# Mutating an antibody Fv against a molybdopterin synthase subunit

The target is the molybdopterin synthase sulfur carrier subunit from Actinomyces.

Target sequence: MSPTPPISIEVHYFAAAAEAAGRPQERLEVASGTTLAGLREALAGRGLEMATVVGVSTFLVNSLSTPSDSLTPLEEGDRVDVLPPFAGG

Starting heavy chain (HC) and light chain (LC), each numbered sequentially: VH: EVQLLESGPGLVKPSQTLSLTCTVSGGSISSRYYQWSWIRQHPGKGLEWIGYILSLVILVYNPSLKSRVAMSVDTSKNQFSLTLSSVTAADTAVYYCARFYTLDPGSQIWGQGTLVTVSS VL: DIQMTQSPSSLSASVGDRVTIACRASQSIKSYLNWYQQKPGKAPKLLIYAASNLQSGVPSRFSGSGSGTDFTLTISSVRPEDFATYFCQQDLGLSYTFGQGTKVDIK

The two are predicted to dock like this:
């Protein structure tokens, strides 16, 4: 039984993350109570390319740098940015 | 071994809501990275993916069904469920639940399927 | 949404024949293409994943090729147990889509 409806968030992918996702951004429906840590793990489950890039990326939630292991729940309408490290090194 | 079994009514009247539950045995639905999925097959036709819940976090629905479909998980019962509202005869199909894993596609598991008929 | 089109819709073959089934995507899906076999009353069974990788336990007479938009499943020498319906499926997009299927019948 699902006690609450899912929430809608926007995820924006940069550089190698956009290549892995196959798009620069997408709207995702996620289970209510999902944290950034949970989202990061779920994105890694979308495929090997995503798992690799997500594992090394920095995350912003609503333009604020957020630890990838944050346990603060995401909210309806949140924007998450996925920023892989600079490829040149 | 992990097994999936669909359950629900085999006959639903037009305009009603179709509800199906998939029970997972021999493994935990809380396992990470899995796509807990619903697929249907119309009589004499091909397969149509309905939607999945990825890692119990991300819900993805077939755009053609999105306005009528909802999916949920009950971890305490080790089950995931499908509802499809406002059904018509076009929703008559065999409904399968399945567990997919993109990092090891060979580990996918399908239920046996359950026929749902939409008829007056 | 990525549309998958199979051809032919059906074919007849004799045991020992080479069978080829085509699958075309409406846009590039790279190599994110799977092939399934389905027999009556059974759930689909994965044969090939990532366009060309043979699933464990699947006979070597099955092979897959292609990338981008055009893909092929080949059965080099059809056996009696291969008479079934075959589906391609893309898993690049958010939504998975299946081809309409190809029924392979005994001639």

All structures and binding effects described here are predicted by computer, and none was measured in a laboratory.

## The heavy-chain loops on the target's strand and helix

Q: HC Y33 lies against target A44 and G45. HC V57 touches target V30, T34 and A42, and HC L59 touches target E29 and V30; their backbones hydrogen-bond to target A31 and E29, respectively. LC K30 has no lasting contact. What does HC Y33R/V57T/L59F with LC K30Y do?

A: The predicted effect is strongly negative, and the starting design stays. The mutant cannot be placed reliably on the target. Added charge, polarity and bulk may disturb these largely nonpolar contacts, but no one mutation can be blamed.

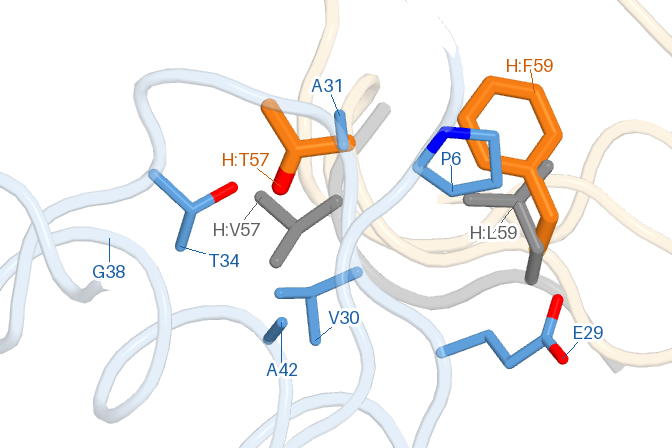
HC V57T/L59F is overlaid on the earlier pose near target E29, V30, T34 and A42, with old side chains gray, new ones orange and target residues blue. In every panel, a dashed line is a polar contact in that particular model; the discussion ignores those that don't recur across predictions.

Q: HC L103 rests on target G47 and L48, HC L56 grazes target A31, and HC Y61 and LC Y32 make no regular contact. How does HC L56A/Y61F/L103P with LC Y32V fare?

A: This mutant has a large negative predicted effect, and no dependable complex emerges. Proline could remove the leucine's packing and distort its loop, although the other mutations may contribute.

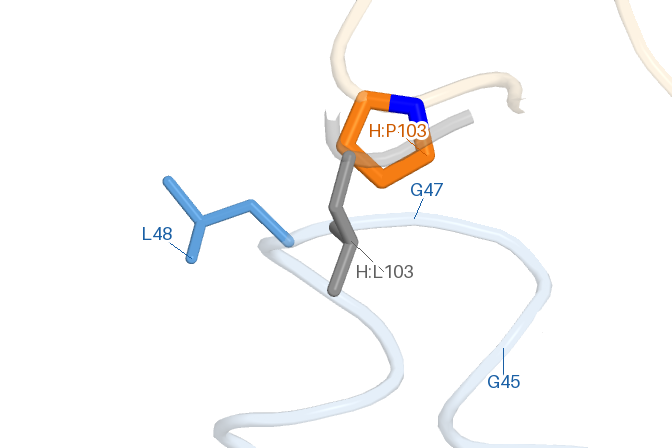
HC L103P is shown beside target G45, G47 and L48.

Q: HC T102 hydrogen-bonds to the backbone of target G45. What follows from HC T102I alone?

A: The predicted effect is sharply negative, leaving the binding arrangement uncertain. Isoleucine is branched like threonine but is larger and has no hydroxyl. The likely cost is the hydrogen bond, since backbone carbonyls near the end of a helix often need an outside partner.

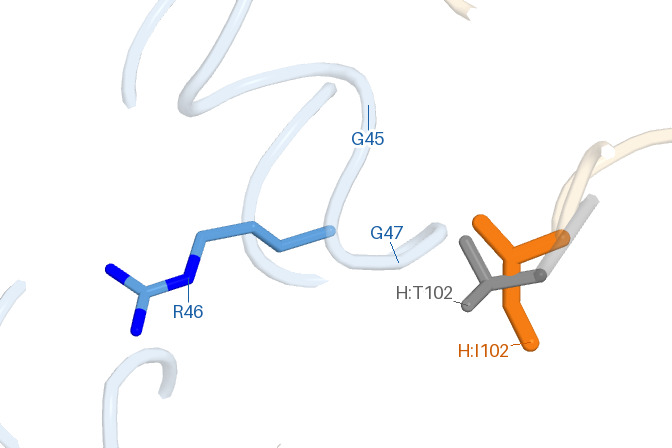
HC T102I appears with target G45, R46 and G47.

## The light chain near target R23 and R46

Q: LC L94 only brushes target R23, E26 and R46. What happens with LC L94H?

A: The predicted effect is positive, and this mutant becomes the best design so far. The histidine settles against target R46. A flat, polar ring probably suits this charged patch better than leucine, because it can both lie against arginine and form hydrogen bonds.

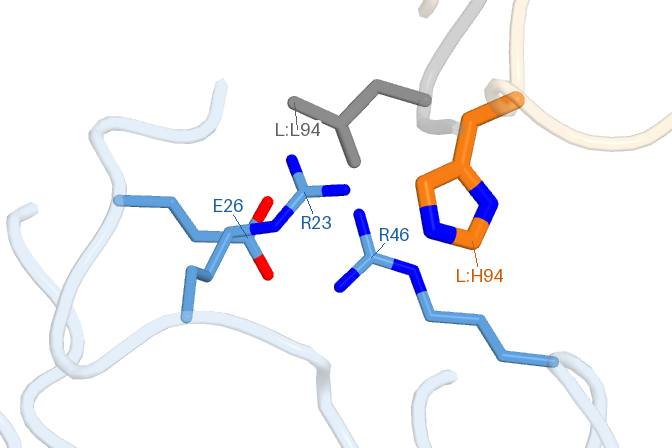
LC L94H is drawn among target R23, E26 and R46.

## Contacts along target E41 to L48 and around E29

Q: HC R32 forms a salt bridge with target E41. HC L54 touches target G45, HC S55 touches target A42, and HC L56 skims target A31. What comes of HC R32Y/L54V/S55G/L56Y?

A: A strongly negative effect is predicted, with no trustworthy placement of the binder. Tyrosine cannot keep the salt bridge, and the smaller valine and glycine may loosen the fit against the helix. These possible costs cannot be separated here.

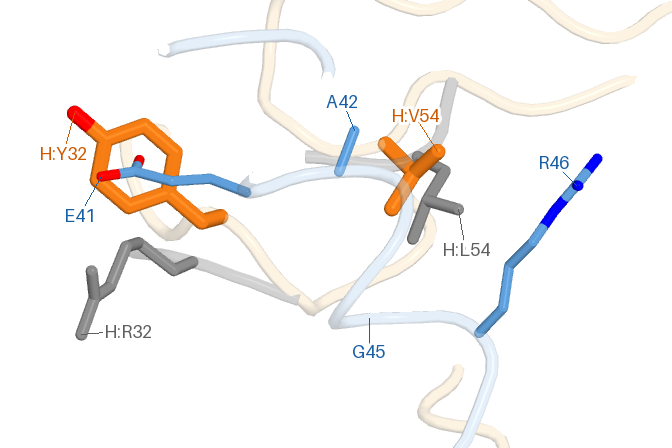
HC R32Y/L54V is overlaid on the earlier pose beside target E41, A42, G45 and R46.

Q: HC L54 meets target G45, while HC L59 lies along target E29, V30 and A31 and pairs with the E29 backbone. What is the effect of HC L54M/L59D?

A: It is predicted to be strongly negative, and the complex is too uncertain to interpret. Aspartate would put a negative charge near target E29 and remove nonpolar surface, a plausible cause, though the methionine may also matter.

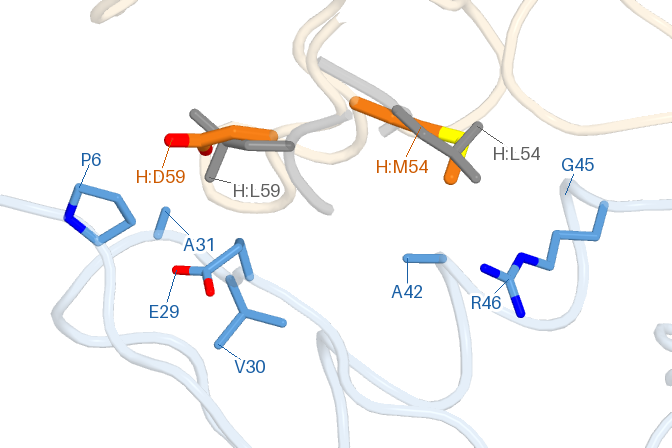
HC L54M/L59D is set on the earlier pose with target E29, V30, A31, G45 and R46.

Q: HC L54 and S55 contact target G45 and A42, respectively. HC L103 covers target G47 and L48, and LC H94 leans on target R46. How does HC L54Y/S55R/L103W with LC H94L compare with the best design so far?

A: The predicted effect is negative by a wide margin, and no clear binding mode appears. Three larger side chains may crowd the helix, and the mutant also gives up the helpful LC histidine.

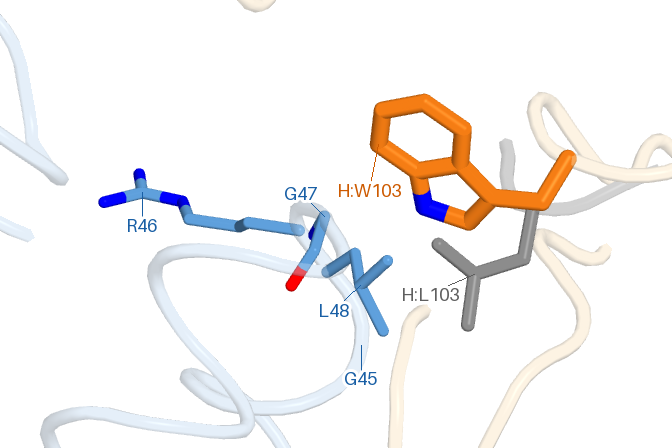
HC L103W is superimposed on the earlier pose near target G45, R46, G47 and L48.

Q: HC R32 pairs with target E41, and HC V57 touches target V30, T34, G38 and A42 while bonding to the A31 backbone. HC L103 meets target G47 and L48, and LC H94 meets target R46. What does HC R32Y/V57T/L103S with LC H94E do?

A: Its predicted effect is strongly negative, without a reliable structure to inspect. Possible causes include the lost salt bridge, hydroxyls at nonpolar contacts and the missing histidine ring.

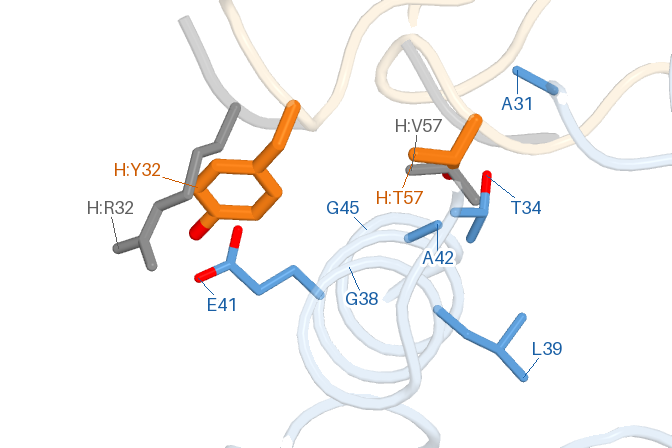
HC R32Y/V57T is shown with target A31, T34, G38, E41 and A42.

Q: HC L59 runs alongside target E29, V30 and A31, with a backbone hydrogen bond to E29. How does HC L59M fare?

A: The predicted effect is negative, so leucine stays. Methionine keeps those contacts and also reaches target P6, so the contacts do not explain the decline. The branched, less flexible leucine may simply fit better.

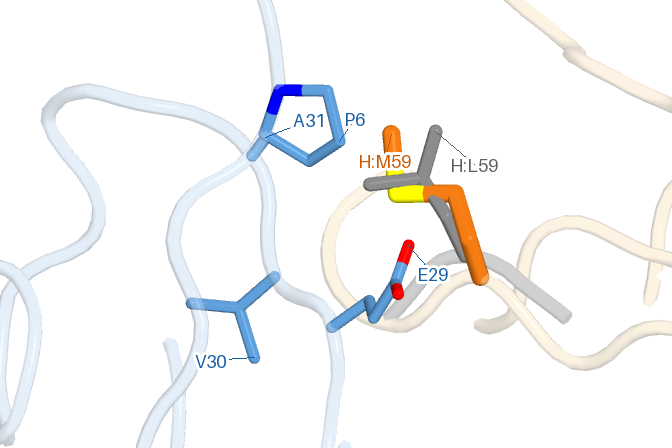
HC L59M appears beside target P6, E29, V30 and A31.

Q: HC L54 touches target G45, and HC S55 touches target A42. HC I58 sits among target L28, L39 and A42, and HC L103 rests on target G47 and L48. What results from HC L54R/S55K/I58F/L103Y?

A: A large negative effect is predicted, and the binder's position is unresolved. Long cationic side chains near target R46, together with bulkier rings at hydrophobic contacts, may prevent a close approach.

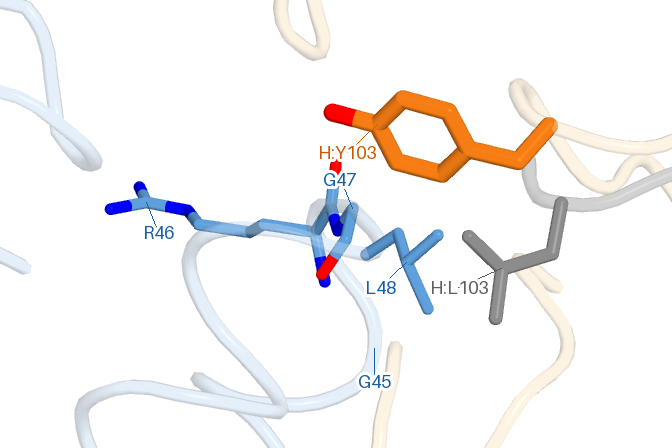
HC L103Y is overlaid on the earlier pose with target G45, R46, G47 and L48.

## The first heavy-chain loop and the interface rim

Q: HC Y33 lies on target A44 and G45, whereas HC Q35 has no consistent contact. What happens with HC Y33F/Q35E?

A: The pair has a positive predicted effect and joins LC L94H in the best design so far. HC F33 touches target E41 as well as A44 and G45, while HC E35 stays out of regular contact. A ring without a hydroxyl may suit this small-residue surface, but an indirect contribution from the glutamate is also possible.

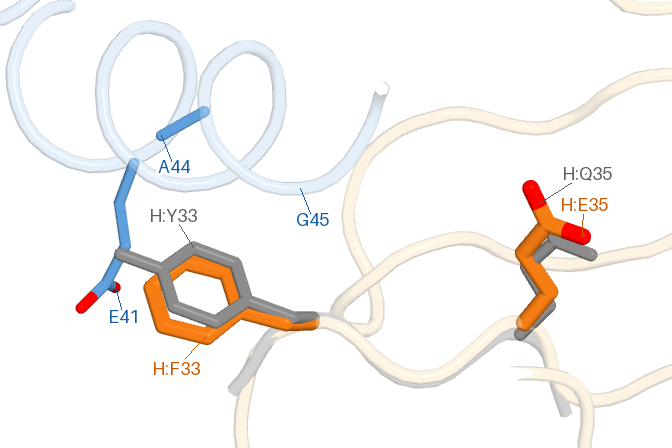
HC Y33F/Q35E is drawn with target E41, A44 and G45.

Q: HC S31 and P105 and LC I29 and K30 all lack persistent contact with the target. What does HC S31N/P105R with LC I29V/K30D do?

A: The predicted effect is positive, and all four mutations are carried forward. None of the new residues holds a contact, but others shift. HC R32 gains target A44 and G45, and HC L59 gains target P6, while HC I58 loses target L39 and L43 and LC H94 loses target R46. This suggests a small reseating of the binder, which cannot be traced to one mutation.

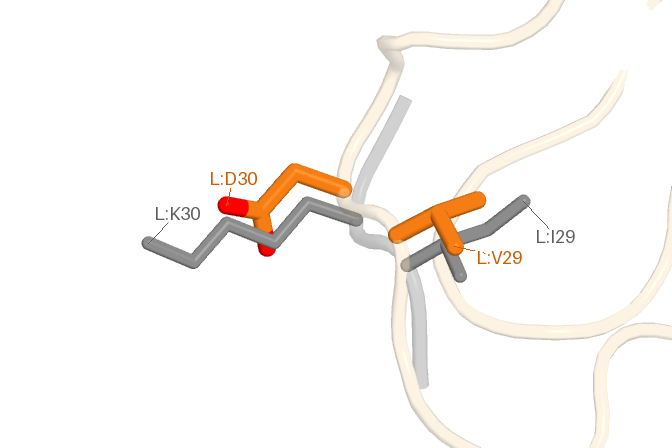
LC I29V/K30D is shown with the earlier binder laid onto the mutant's pose and no target residue close enough to draw.

Q: LC S31 has no regular partner on the target. What is the effect of LC S31N?

A: The predicted effect is about neutral, and the mutation is not kept. Asparagine also finds no partner, although LC H94 regains target R46. Exchanging small polar residues away from the target probably matters little.

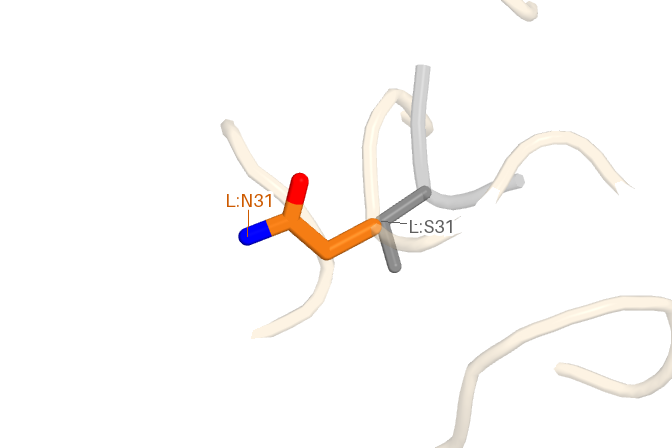
LC S31N is shown with no target residue within drawing range.

## The second heavy-chain loop and the first light-chain loop

Q: HC L59 now touches target P6, E29, V30 and A31 and still bonds to the E29 backbone. How does HC L59E fare?

A: A negative effect is predicted. Glutamate retains the backbone bond and the contact with target P6, but loses the packing against E29, V30 and A31. That loss, perhaps with repulsion from target E29, suggests that backbone pairing supplies only part of this position's value.

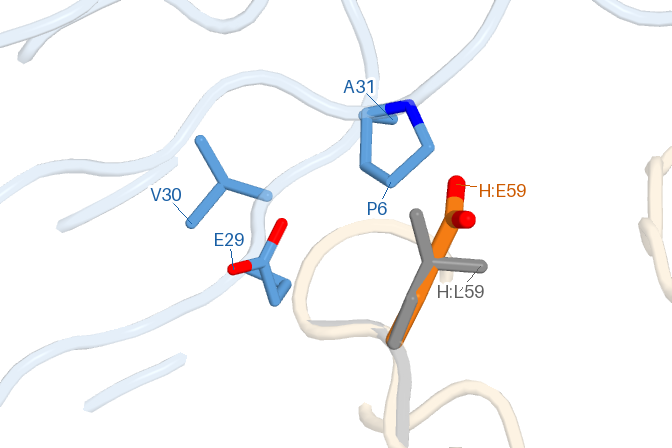
HC L59E is drawn beside target P6, E29, V30 and A31.

Q: HC L54 sits against target G45 and R46. What follows from HC L54F?

A: The mutation's predicted effect is negative. Phenylalanine touches the same residues, so the contacts offer no explanation. Glycine lets a partner come close to the helix backbone, and a rigid ring may fit that space less well than leucine.

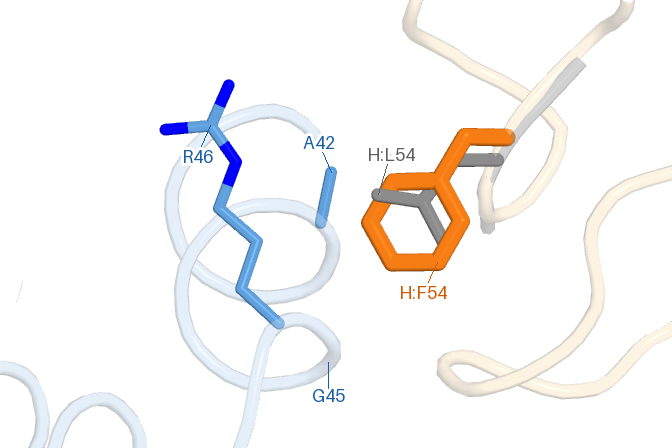
HC L54F appears with target A42, G45 and R46.

Q: LC Y32 makes no sustained contact with the target. What does LC Y32K do?

A: The predicted effect is positive, making this the best design so far. Lysine makes no sustained contact either, so direct interactions do not account for the gain. An influence on neighboring loops or on longer-range electrostatics is possible.

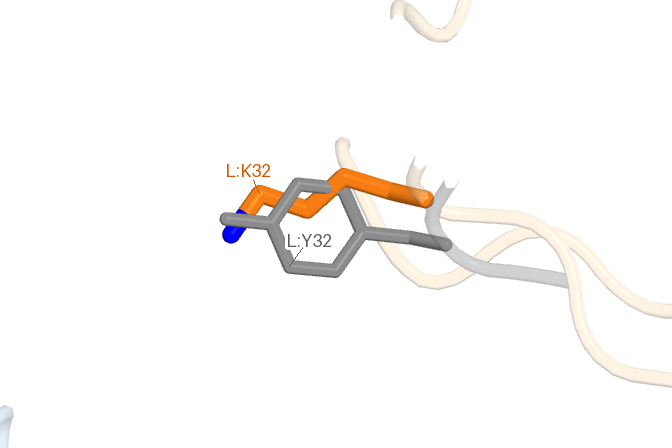
LC Y32K is shown with no target residue near enough to include.

Q: HC S55 touches target A42, and HC L59 lies along target P6, E29, V30 and A31, bonded to the E29 backbone. What comes of HC S55W/L59Y?

A: The predicted effect is strongly negative, and neither mutation is kept. Tyrosine preserves the leucine's contacts, tryptophan touches target E41 and A42, and HC I58 gains target L43. However, HC R32 loses target A44 and G45, and HC V57 loses target V30. The large rings may make their own contacts at the expense of the surrounding fit.

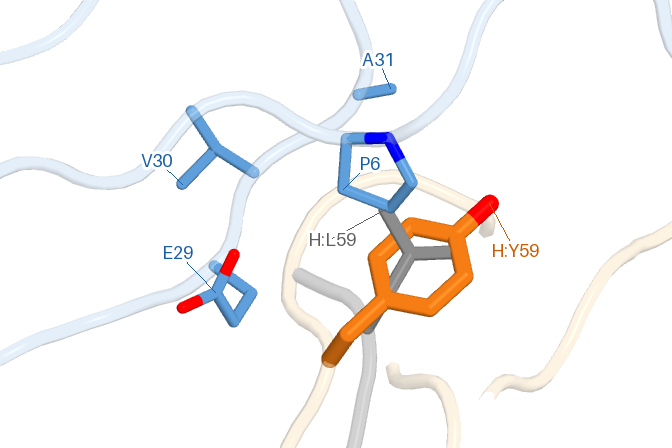
HC L59Y is shown beside target P6, E29, V30 and A31.

## The whole interface

The best design overall carries HC S31N/Y33F/Q35E/P105R and LC I29V/K30D/Y32K/L94H. Relative to the start, their combined predicted effect is strongly positive, and the interface is modelled with confidence.

Final sequences: VH: EVQLLESGPGLVKPSQTLSLTCTVSGGSISNRFYEWSWIRQHPGKGLEWIGYILSLVILVYNPSLKSRVAMSVDTSKNQFSLTLSSVTAADTAVYYCARFYTLDRGSQIWGQGTLVTVSS VL: DIQMTQSPSSLSASVGDRVTIACRASQSVDSKLNWYQQKPGKAPKLLIYAASNLQSGVPSRFSGSGSGTDFTLTISSVRPEDFATYFCQQDLGHSYTFGQGTKVDIK

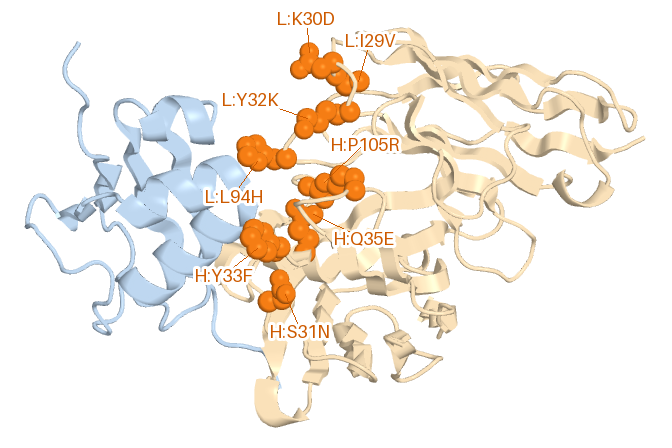
The final complex has the target in pale blue and the binder in pale orange, with side chains that differ from the start as orange spheres.

The predictions favor an interface carried mainly by the heavy chain. Along the target strand, they favor branched aliphatic side chains: HC V57 and L59 pair with the backbones of target A31 and E29, and HC I58 lies against target L28 and A42. Leucine at HC 59 is preferred over both methionine and glutamate. HC 57 and 58 were changed only in combinations, so their preferences are less certain.

On the target helix, single mutations support leucine at HC 54, against target G45 and R46, and threonine at HC 102, hydrogen-bonded to the target G45 backbone. Combined mutations point more tentatively to arginine at HC 32 for the salt bridge with target E41, phenylalanine at HC 33 over target G45, a small residue at HC 55 beside target A42, and leucine at HC 103 on target G47 and L48.

At the rim, the predictions favor histidine at LC 94, which hydrogen-bonds to target R23 in the final model, and lysine at LC 32, despite its lack of a direct contact. They disfavor adding bulk or charge at the central aliphatic contacts and removing the HC T102 hydroxyl, while leaving more room for improvement around the edges.